# Design review: a three-dimensional look at a minibinder for archaeal Gar1

## The starting design and how it sits

The target is Gar1 from Methanothermococcus, a protein of the H/ACA RNA-protein complex, which modifies RNA. The structures and outcomes below were all computed, not measured; they are likely but unverified.

Target sequence: MKKVKLLHNLPNGRIIGRTNYQPKINTPIFLDSFGKKRLGKIYDIFGPLDRPYLNIIPASSALRDKALEKGEAFILQKGKKTKGKRKGSPRRK

The binder is an 86-residue helical minibinder.

Starting design: GPPAPPYFRAEMFKLMKLMPEELKREGARELIEFLRKNGIDAKKVLKGKSVEENINILKKAKPELAREIEPYAQFIEELVKILKEQ

Here is the predicted structure of the unmutated complex.
Amino acid sequence: MKKVKLLHNLPNGRIIGRTNYQPKINTPIFLDSFGKKRLGKIYDIFGPLDRPYLNIIPASSALRDKALEKGEAFILQKGKKTKGKRKGSPRRK
Amino acid sequence: GPPAPPYFRAEMFKLMKLMPEELKREGARELIEFLRKNGIDAKKVLKGKSVEENINILKKAKPELAREIEPYAQFIEELVKILKEQ
């Protein structure tokens, strides 16, 4: 699983996060590195290609508050070809 | 009317209005630095009257960077505000 830094909540209930890689829109995002406690999903991506900002929709205000207290969240990196023995290095250019 | 450029979707405008000023300024300063590293002095170049004009100015100046400039487009308005304060 790859880390997402959580920066701020917004008045509309969304969370602004940031990564150093390009995640996929609609990817589930989790409170824990094992993917057991779902926080919500990535709604949109904007900003620099190598350090994008994320618009995250939390599943509840309680989960949002807990996530912001932790300051980080986790997603499953796509692009793996097998059972996850490989690092999350994408094969696209 | 003509379709909005992809970087100015209505949801993105709403998001930027809700963004804390500190986050918008951070993104705009990063864009200034990105342009400077690529030979563009933002204060001298961005004289357009709109965000769209300024994006076109940047794309004309460095067409090879257009794909990298487009995702930054949301921060151009804040960048121009910073430049006017100087």
């Amino acid at each position: 699983m790859k880390k997402v830094k959580l920066l701020h909540n917004l008045p509309n209930g969304r969370i602004i996060g940031r990564t150093n890689y390009q995640p996929k829109i609609n990817t589930p995002i989790f409170l824990d590195s094992f993917g057991k406690k779902r926080l919500g999903k990535i709604y949109d991506i904007f900003g620099p290609l190598d350090r994008p900002y994320l618009n995250i929709i939390p599943a509840s205000s309680a989960l949002r508050d807990k996530a912001l207290e932790k300051g980080e969240a986790f997603i499953l990196q796509k692009g793996k070809k097998t059972k996850g023995k490989r690092k999350g290095s994408p094969r696209r250019k | 009317g003509p379709p909005a450029p992809p970087y100015f979707r209505a949801e993105m405008f709403k998001l930027m209005k809700l963004m804390p000023e500190e986050l918008k300024r951070e993104g705009a300063r990063e864009l200034i630095e990105f342009l400077r590293k690529n030979g563009i002095d933002a204060k001298k170049v961005l004289k357009g009257k709109s965000v769209e004009e300024n994006i076109n100015i940047l794309k004309k100046a460095k067409p090879e960077l257009a794909r990298e400039i487009e995702p930054y487009a949301q921060f151009i308005e804040e960048l121009v505000k910073i430049l006017k304060e100087q």

In the starting model, binder helix 1 lies over a greasy patch of the target. L15 packs against the target's L10, I16, F46 and N55, M12 against F46, and L18 against P11 and N12. In the loop after that helix, M19 covers I16 and F46, and P20 meets H8. On helix 2, L23 touches L7 and I16. Two salt bridges flank this core: binder R9 with target D44, and binder E30 with target R18. E11 hydrogen-bonds to Y43 and packs on it, though its negative charge lies near that of D44. On helix 4, P71 contacts G47 and L49, Y72 contacts P48, and F75 contacts F46 and Y53.

Each variant was compared with the working design, meaning the best design so far, and its mutation was kept only if it ranked higher.

## R9->Y

R9 sits in the loop leading into binder helix 1, and this variant put tyrosine there. It was inferior by the score, so the starting design remained the working design. R9 had formed a salt bridge with target D44; Y9 made no lasting contact, and M12 also lost its packing on F46. The likely reason is charge: tyrosine cannot replace arginine's positive partner for D44.

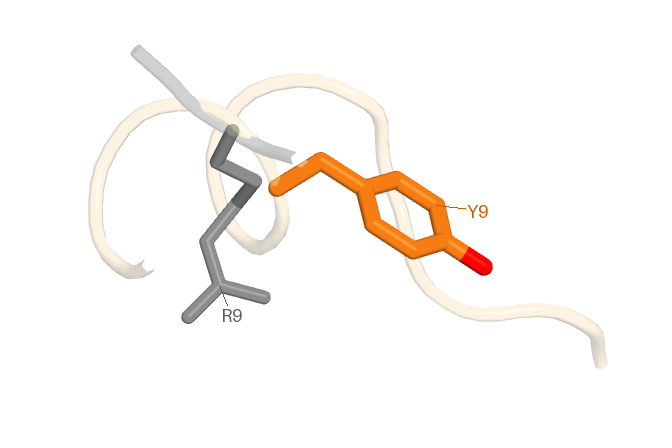
R9->Y with the old side chain in gray and the new one in orange (target residues, blue in these close-ups, are all too far away to be drawn). Throughout, dashed lines are the polar contacts of just the one model drawn; the text follows the consensus of the predictions, so the two can differ.

## M19->S

M19 lies in the loop between binder helices 1 and 2, and serine took its place. The variant was predicted to bind far more weakly, and the mutation was dropped. Methionine had packed on target I16 and F46, whereas with S19 the model could not settle on a reliable placement. Serine is probably too small and polar to fill a greasy site.

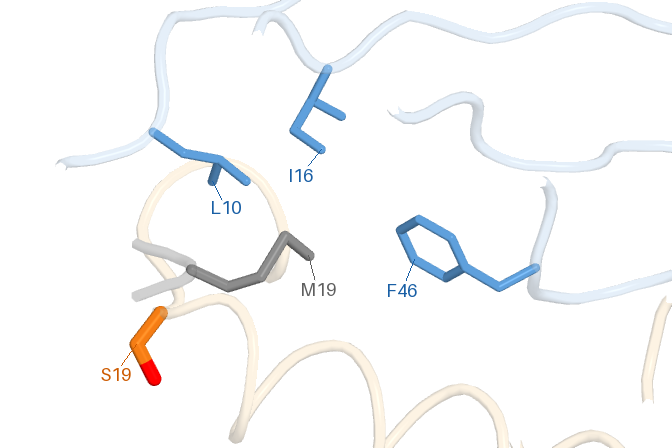
M19->S beside target residues L10, I16 and F46.

## G27->Q

G27, on helix 2, was replaced by glutamine. This was a much poorer predicted binder, and the working design stood. The glycine had made only marginal contact with target Y53; the glutamine variant gave no trustworthy pose. One inference is that the position has little tolerance for an added side chain.

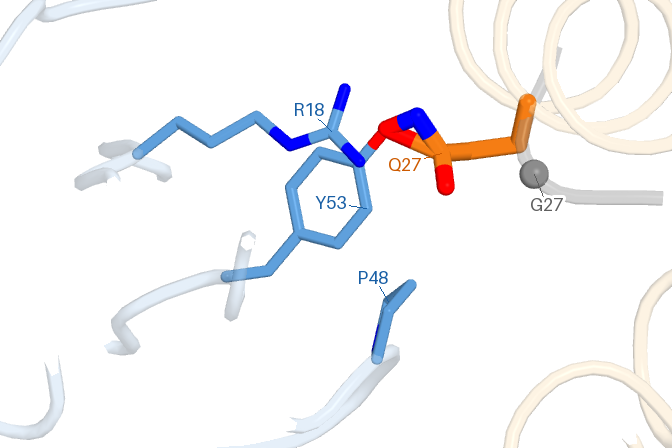
G27->Q beside target residues R18, P48 and Y53.

## P71->G

At P71, on helix 4, glycine replaced proline. The variant ranked higher, and P71->G was carried into the working design. Proline had packed on target G47 and L49 and shared a backbone-to-backbone hydrogen bond with G47. Glycine kept that bond but gave up the packing. The contacts alone do not explain the gain; perhaps the smaller residue simply fits more easily here.

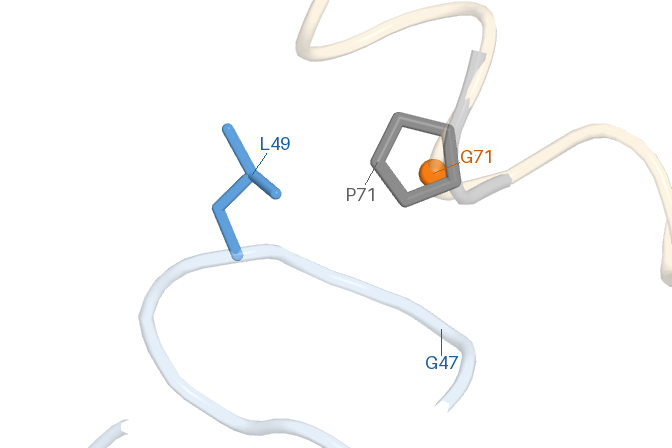
P71->G beside target residues G47 and L49.

## L15->D

L15, on helix 1, became aspartate. The complex was predicted to be destabilized, and leucine was retained. In the working design L15 packed on target F46. D15 instead packed on L10, hydrogen-bonded to N12 and N55, and formed a salt bridge with R14. Elsewhere, E11 lost its hydrogen bond to Y43 and M19 its packing on I16, while M12, M16 and R67 each gained a contact. The new polar bonds apparently did not repay the cost of putting a charge in a largely greasy patch.

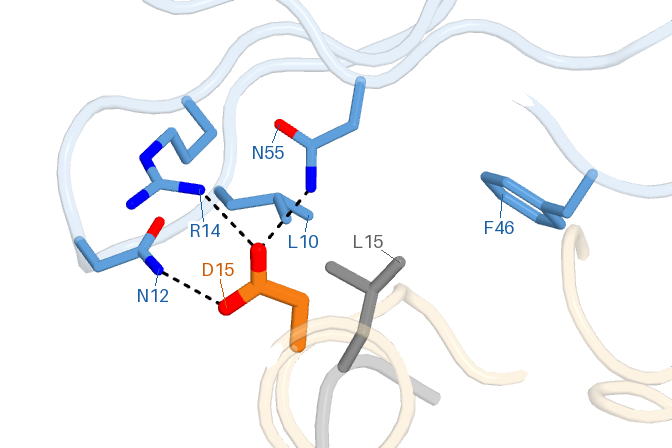
L15->D beside target residues L10, N12, R14, F46 and N55.

## E30->W

E30, on helix 2, was changed to tryptophan. By the score this variant was far inferior, so glutamate stayed. E30 had held a salt bridge with target R18. W30 packed broadly, on R18, P48, R51 and Y53, and L15 and E26 gained contacts too. More contact did not mean a better prediction; losing the negative charge opposite R18 is a plausible reason.

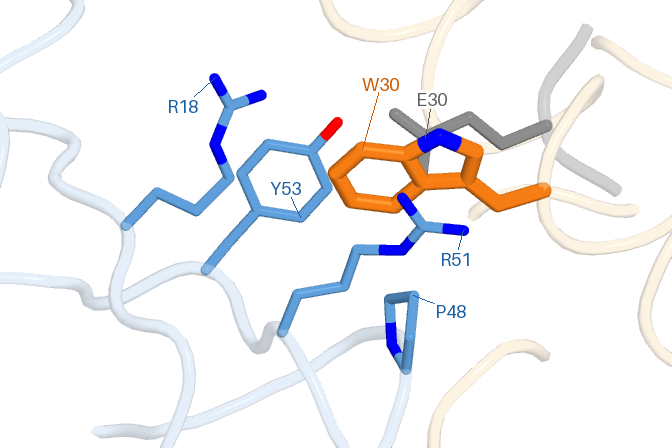
E30->W beside target residues R18, P48, R51 and Y53.

## M12->I

On helix 1, isoleucine replaced M12. The complex was predicted to be stabilized, and M12->I joined P71->G in the working design. Both side chains packed on target F46, so the greasy contact survived the swap. Around it, R9 gained a hydrogen bond to the backbone of I45, and L15 regained packing on L10. Against that, E11 again sat close to the like charge of D44, and G71 lost its backbone hydrogen bond with G47. A compact greasy side chain seems to suit F46, though the changes nearby may have contributed.

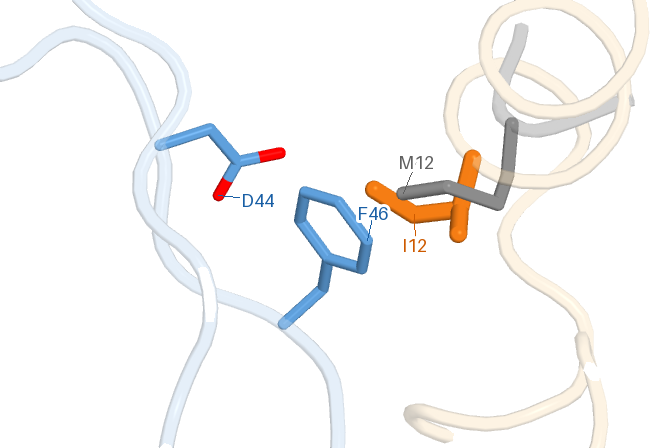
M12->I beside target residues D44 and F46.

## R9->F

The loop residue R9 was next replaced by phenylalanine. The variant ranked far lower, and arginine was kept. In the working design R9 paired with target D44 and hydrogen-bonded to the backbone of I45; F9 held no steady contact. The whole pose shifted, costing I12 its packing on F46 and L15 its packing on L10 and N55, while M19, E22 and L23 picked up new contacts. As with tyrosine, an aromatic ring offers no positive charge for D44.

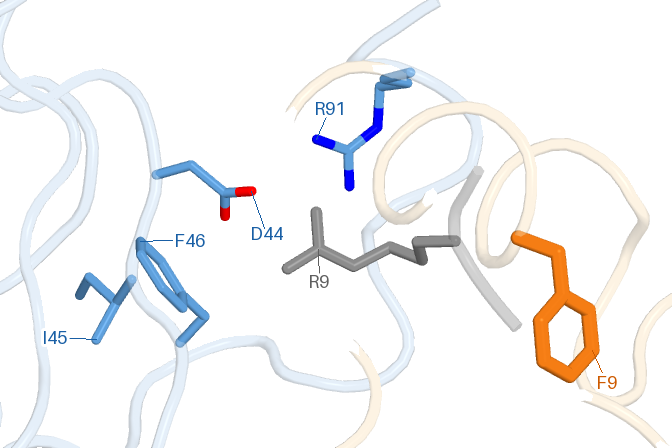
R9->F beside target residues D44, I45, F46 and R91.

## L15->M

Here L15 on helix 1 was exchanged for methionine, another greasy residue. It proved a poorer predicted binder, and the working design was unchanged. M15 packed on the same target residues as leucine had: L10, F46 and N55. The one listed loss was elsewhere, in R9's hydrogen bond to the I45 backbone. Methionine's longer, more flexible side chain may fit less well, but the direct contacts do not show it.

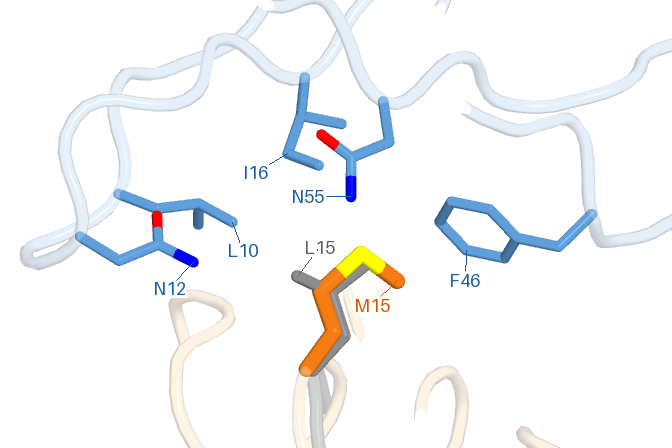
L15->M beside target residues L10, N12, I16, F46 and N55.

## R9->A

This variant cut R9 back to alanine. It was predicted to bind more weakly, and the mutation was not kept. Both the salt bridge with target D44 and the hydrogen bond to the I45 backbone disappeared, with nothing from A9 in their place. M19 also moved its packing from I16 to F46. Alanine has neither charge nor hydrogen-bonding side chain, which fits the result.

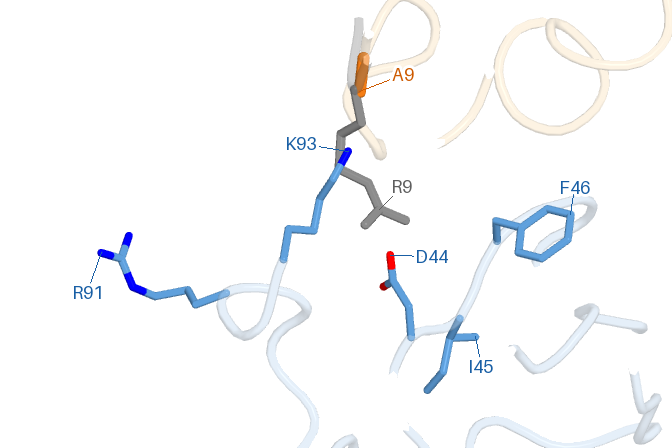
R9->A beside target residues D44, I45, F46, R91 and K93.

## G27->S

G27 on helix 2 was replaced by serine, a much smaller addition than glutamine. The variant was again far inferior by the score, and glycine remained. S27 hydrogen-bonded to target Y53 and packed on it, where glycine had made only slight contact. M19 lost its packing on I16. The new contacts do not explain so large a drop, though it agrees with the idea that even a small side chain is unwelcome here.

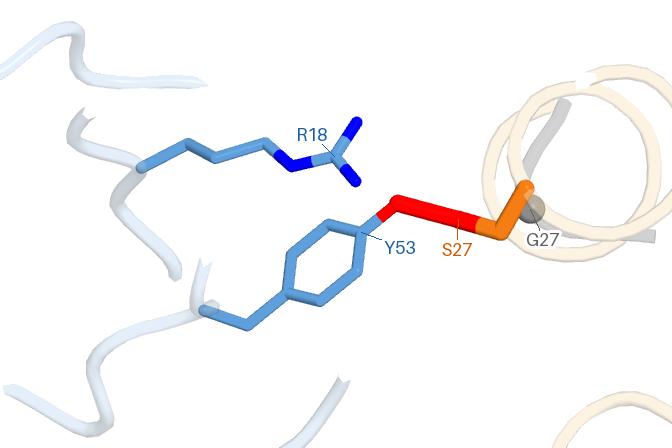
G27->S beside target residues R18 and Y53.

## M16->V

M16, on helix 1, gave way to valine. The prediction was for a less stable complex, and methionine stayed. M16 had only grazed target F46, while V16 packed on it and L15 gained contact with I16. On contacts alone this looks like an improvement, so they leave the lower ranking unexplained.

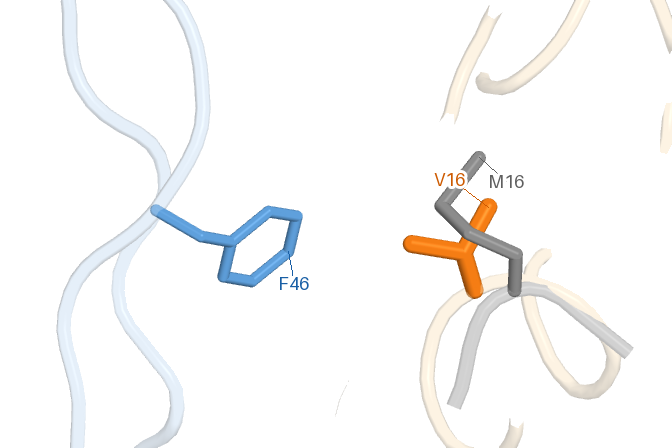
M16->V beside target residue F46.

## M19->H

In the loop between helices 1 and 2, histidine replaced M19. It ranked far lower, and the working design held. Methionine had packed on target I16; with H19 the model again found no dependable pose. Like serine, histidine is more polar than methionine, which probably suits this greasy site poorly.

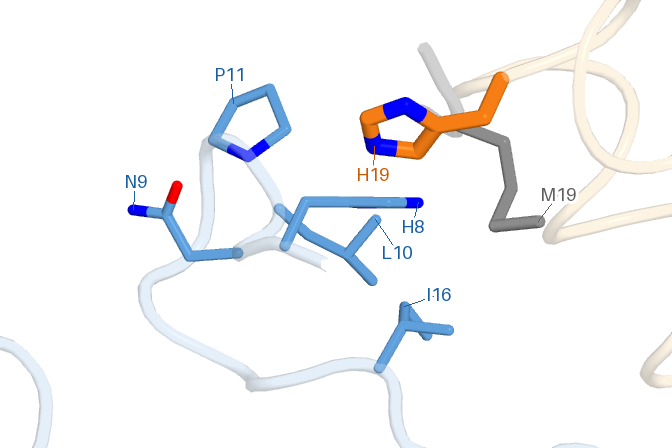
M19->H beside target residues H8, N9, L10, P11 and I16.

## M16->H

M16 on helix 1 was also tried as histidine. This was a far poorer predicted binder, and methionine was retained. H16 kept no lasting contact, and the pose shifted: R9 lost its bond to the I45 backbone, I12 its packing on F46, and L15 its packing on L10. M19, L23 and E68 gained contacts. A polar ring may sit badly beside F46, but polarity cannot account for valine's lower ranking at the same position.

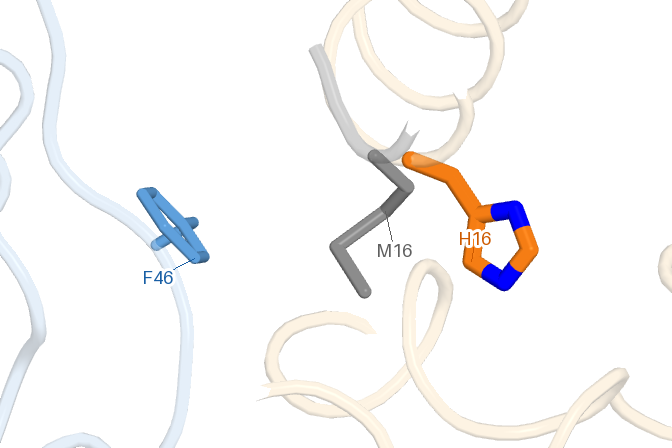
M16->H beside target residue F46.

## E22->S

E22, on helix 2, was replaced by serine. The variant ranked about level with the working design, so the mutation was not adopted. Neither residue made a steady contact with the target, which fits the lack of any clear change.

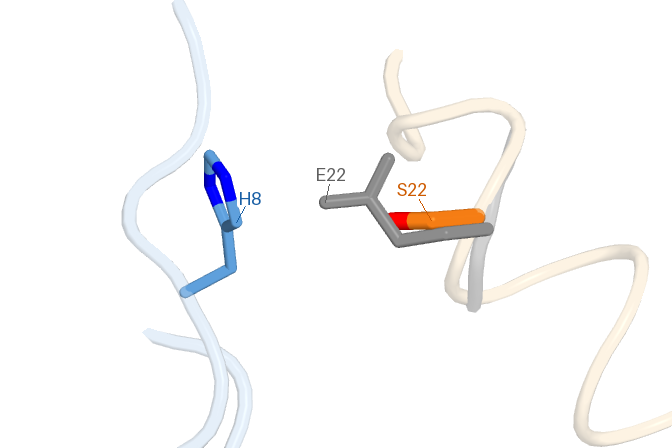
E22->S beside target residue H8.

## L23->Y

Tyrosine took the place of L23 on helix 2. The complex was predicted to be strongly destabilized, and leucine stayed. L23 had packed on target L7; Y23 kept that contact, added packing on H8, and hydrogen-bonded to the backbone of L7. The listed contacts therefore do not explain the drop. The larger, more polar side chain may simply fit poorly.

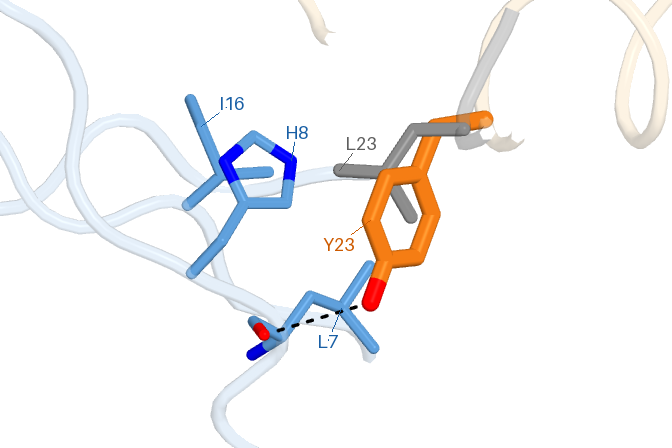
L23->Y beside target residues L7, H8 and I16.

## E30->D

E30 on helix 2 was shortened to aspartate, with its charge unchanged. The variant was a poorer predicted binder, and glutamate was kept. The salt bridge with target R18 was still present, so charge alone is not enough; glutamate's extra length may matter.

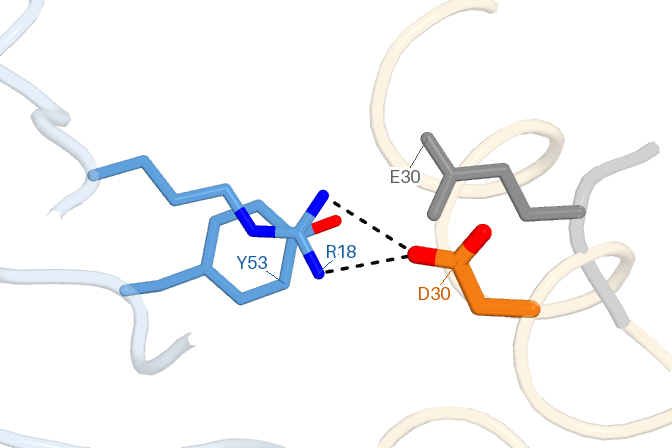
E30->D beside target residues R18 and Y53.

## E30->F

Phenylalanine was placed at E30. It was predicted to bind far more weakly, leaving the working design as it was. F30 packed on target P48 but lost the salt bridge with R18. E26 formed one with R18 instead, and M16 and M19 both gained packing on F46. These gains evidently did not make up for a greasy ring where glutamate had been.

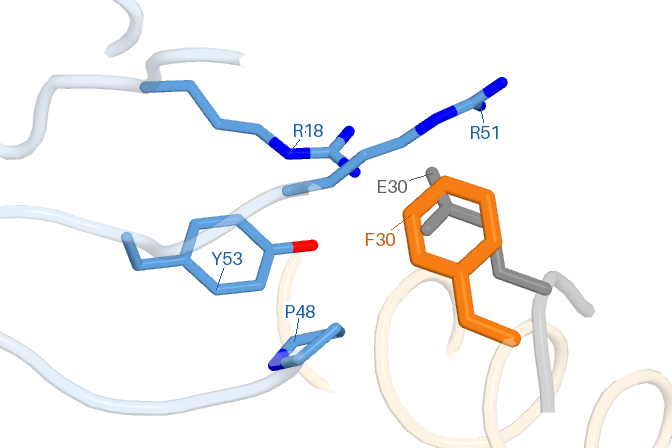
E30->F beside target residues R18, P48, R51 and Y53.

## The best design and what it kept

The best design overall carries two mutations, P71->G and M12->I, and ranks far above the starting design by the score.

Final design: GPPAPPYFRAEIFKLMKLMPEELKREGARELIEFLRKNGIDAKKVLKGKSVEENINILKKAKPELAREIEGYAQFIEELVKILKEQ

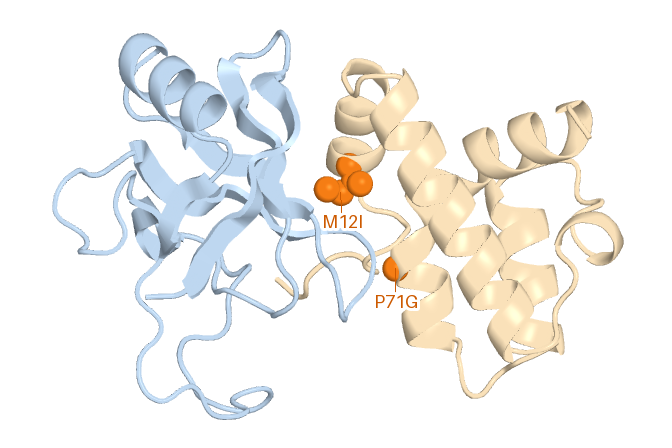
The whole final complex, with the target in pale blue, the binder in pale orange, and the side chains that differ from the start as orange spheres.

## What this target wants from a binder

The predictions favor a greasy core with a charge at each edge. Opposite target L10, F46 and N55, position 15 did best with leucine; aspartate and even methionine ranked lower. Position 12 favored isoleucine against F46. Position 19 should stay greasy, since serine and histidine both fared very badly near I16. Leucine is the better choice at 23, beside L7.

At the edges, position 9 calls for arginine to pair with D44: tyrosine, phenylalanine and alanine all lost that bond and ranked lower. Position 30 calls for glutamate opposite R18, as aspartate was worse and the large aromatics much worse.

Glycine is favored at 27, where both side chains tried were strongly disfavored, and at 71, where it replaced proline to advantage. Methionine remains the best choice tested at 16, for reasons the contacts do not make clear. Position 22 looks free to vary, at least to serine.

The main things to avoid are polar residues in the greasy core, uncharged ones at 9 or 30, and judging a mutation by its number of contacts: several variants gained contacts and still ranked lower.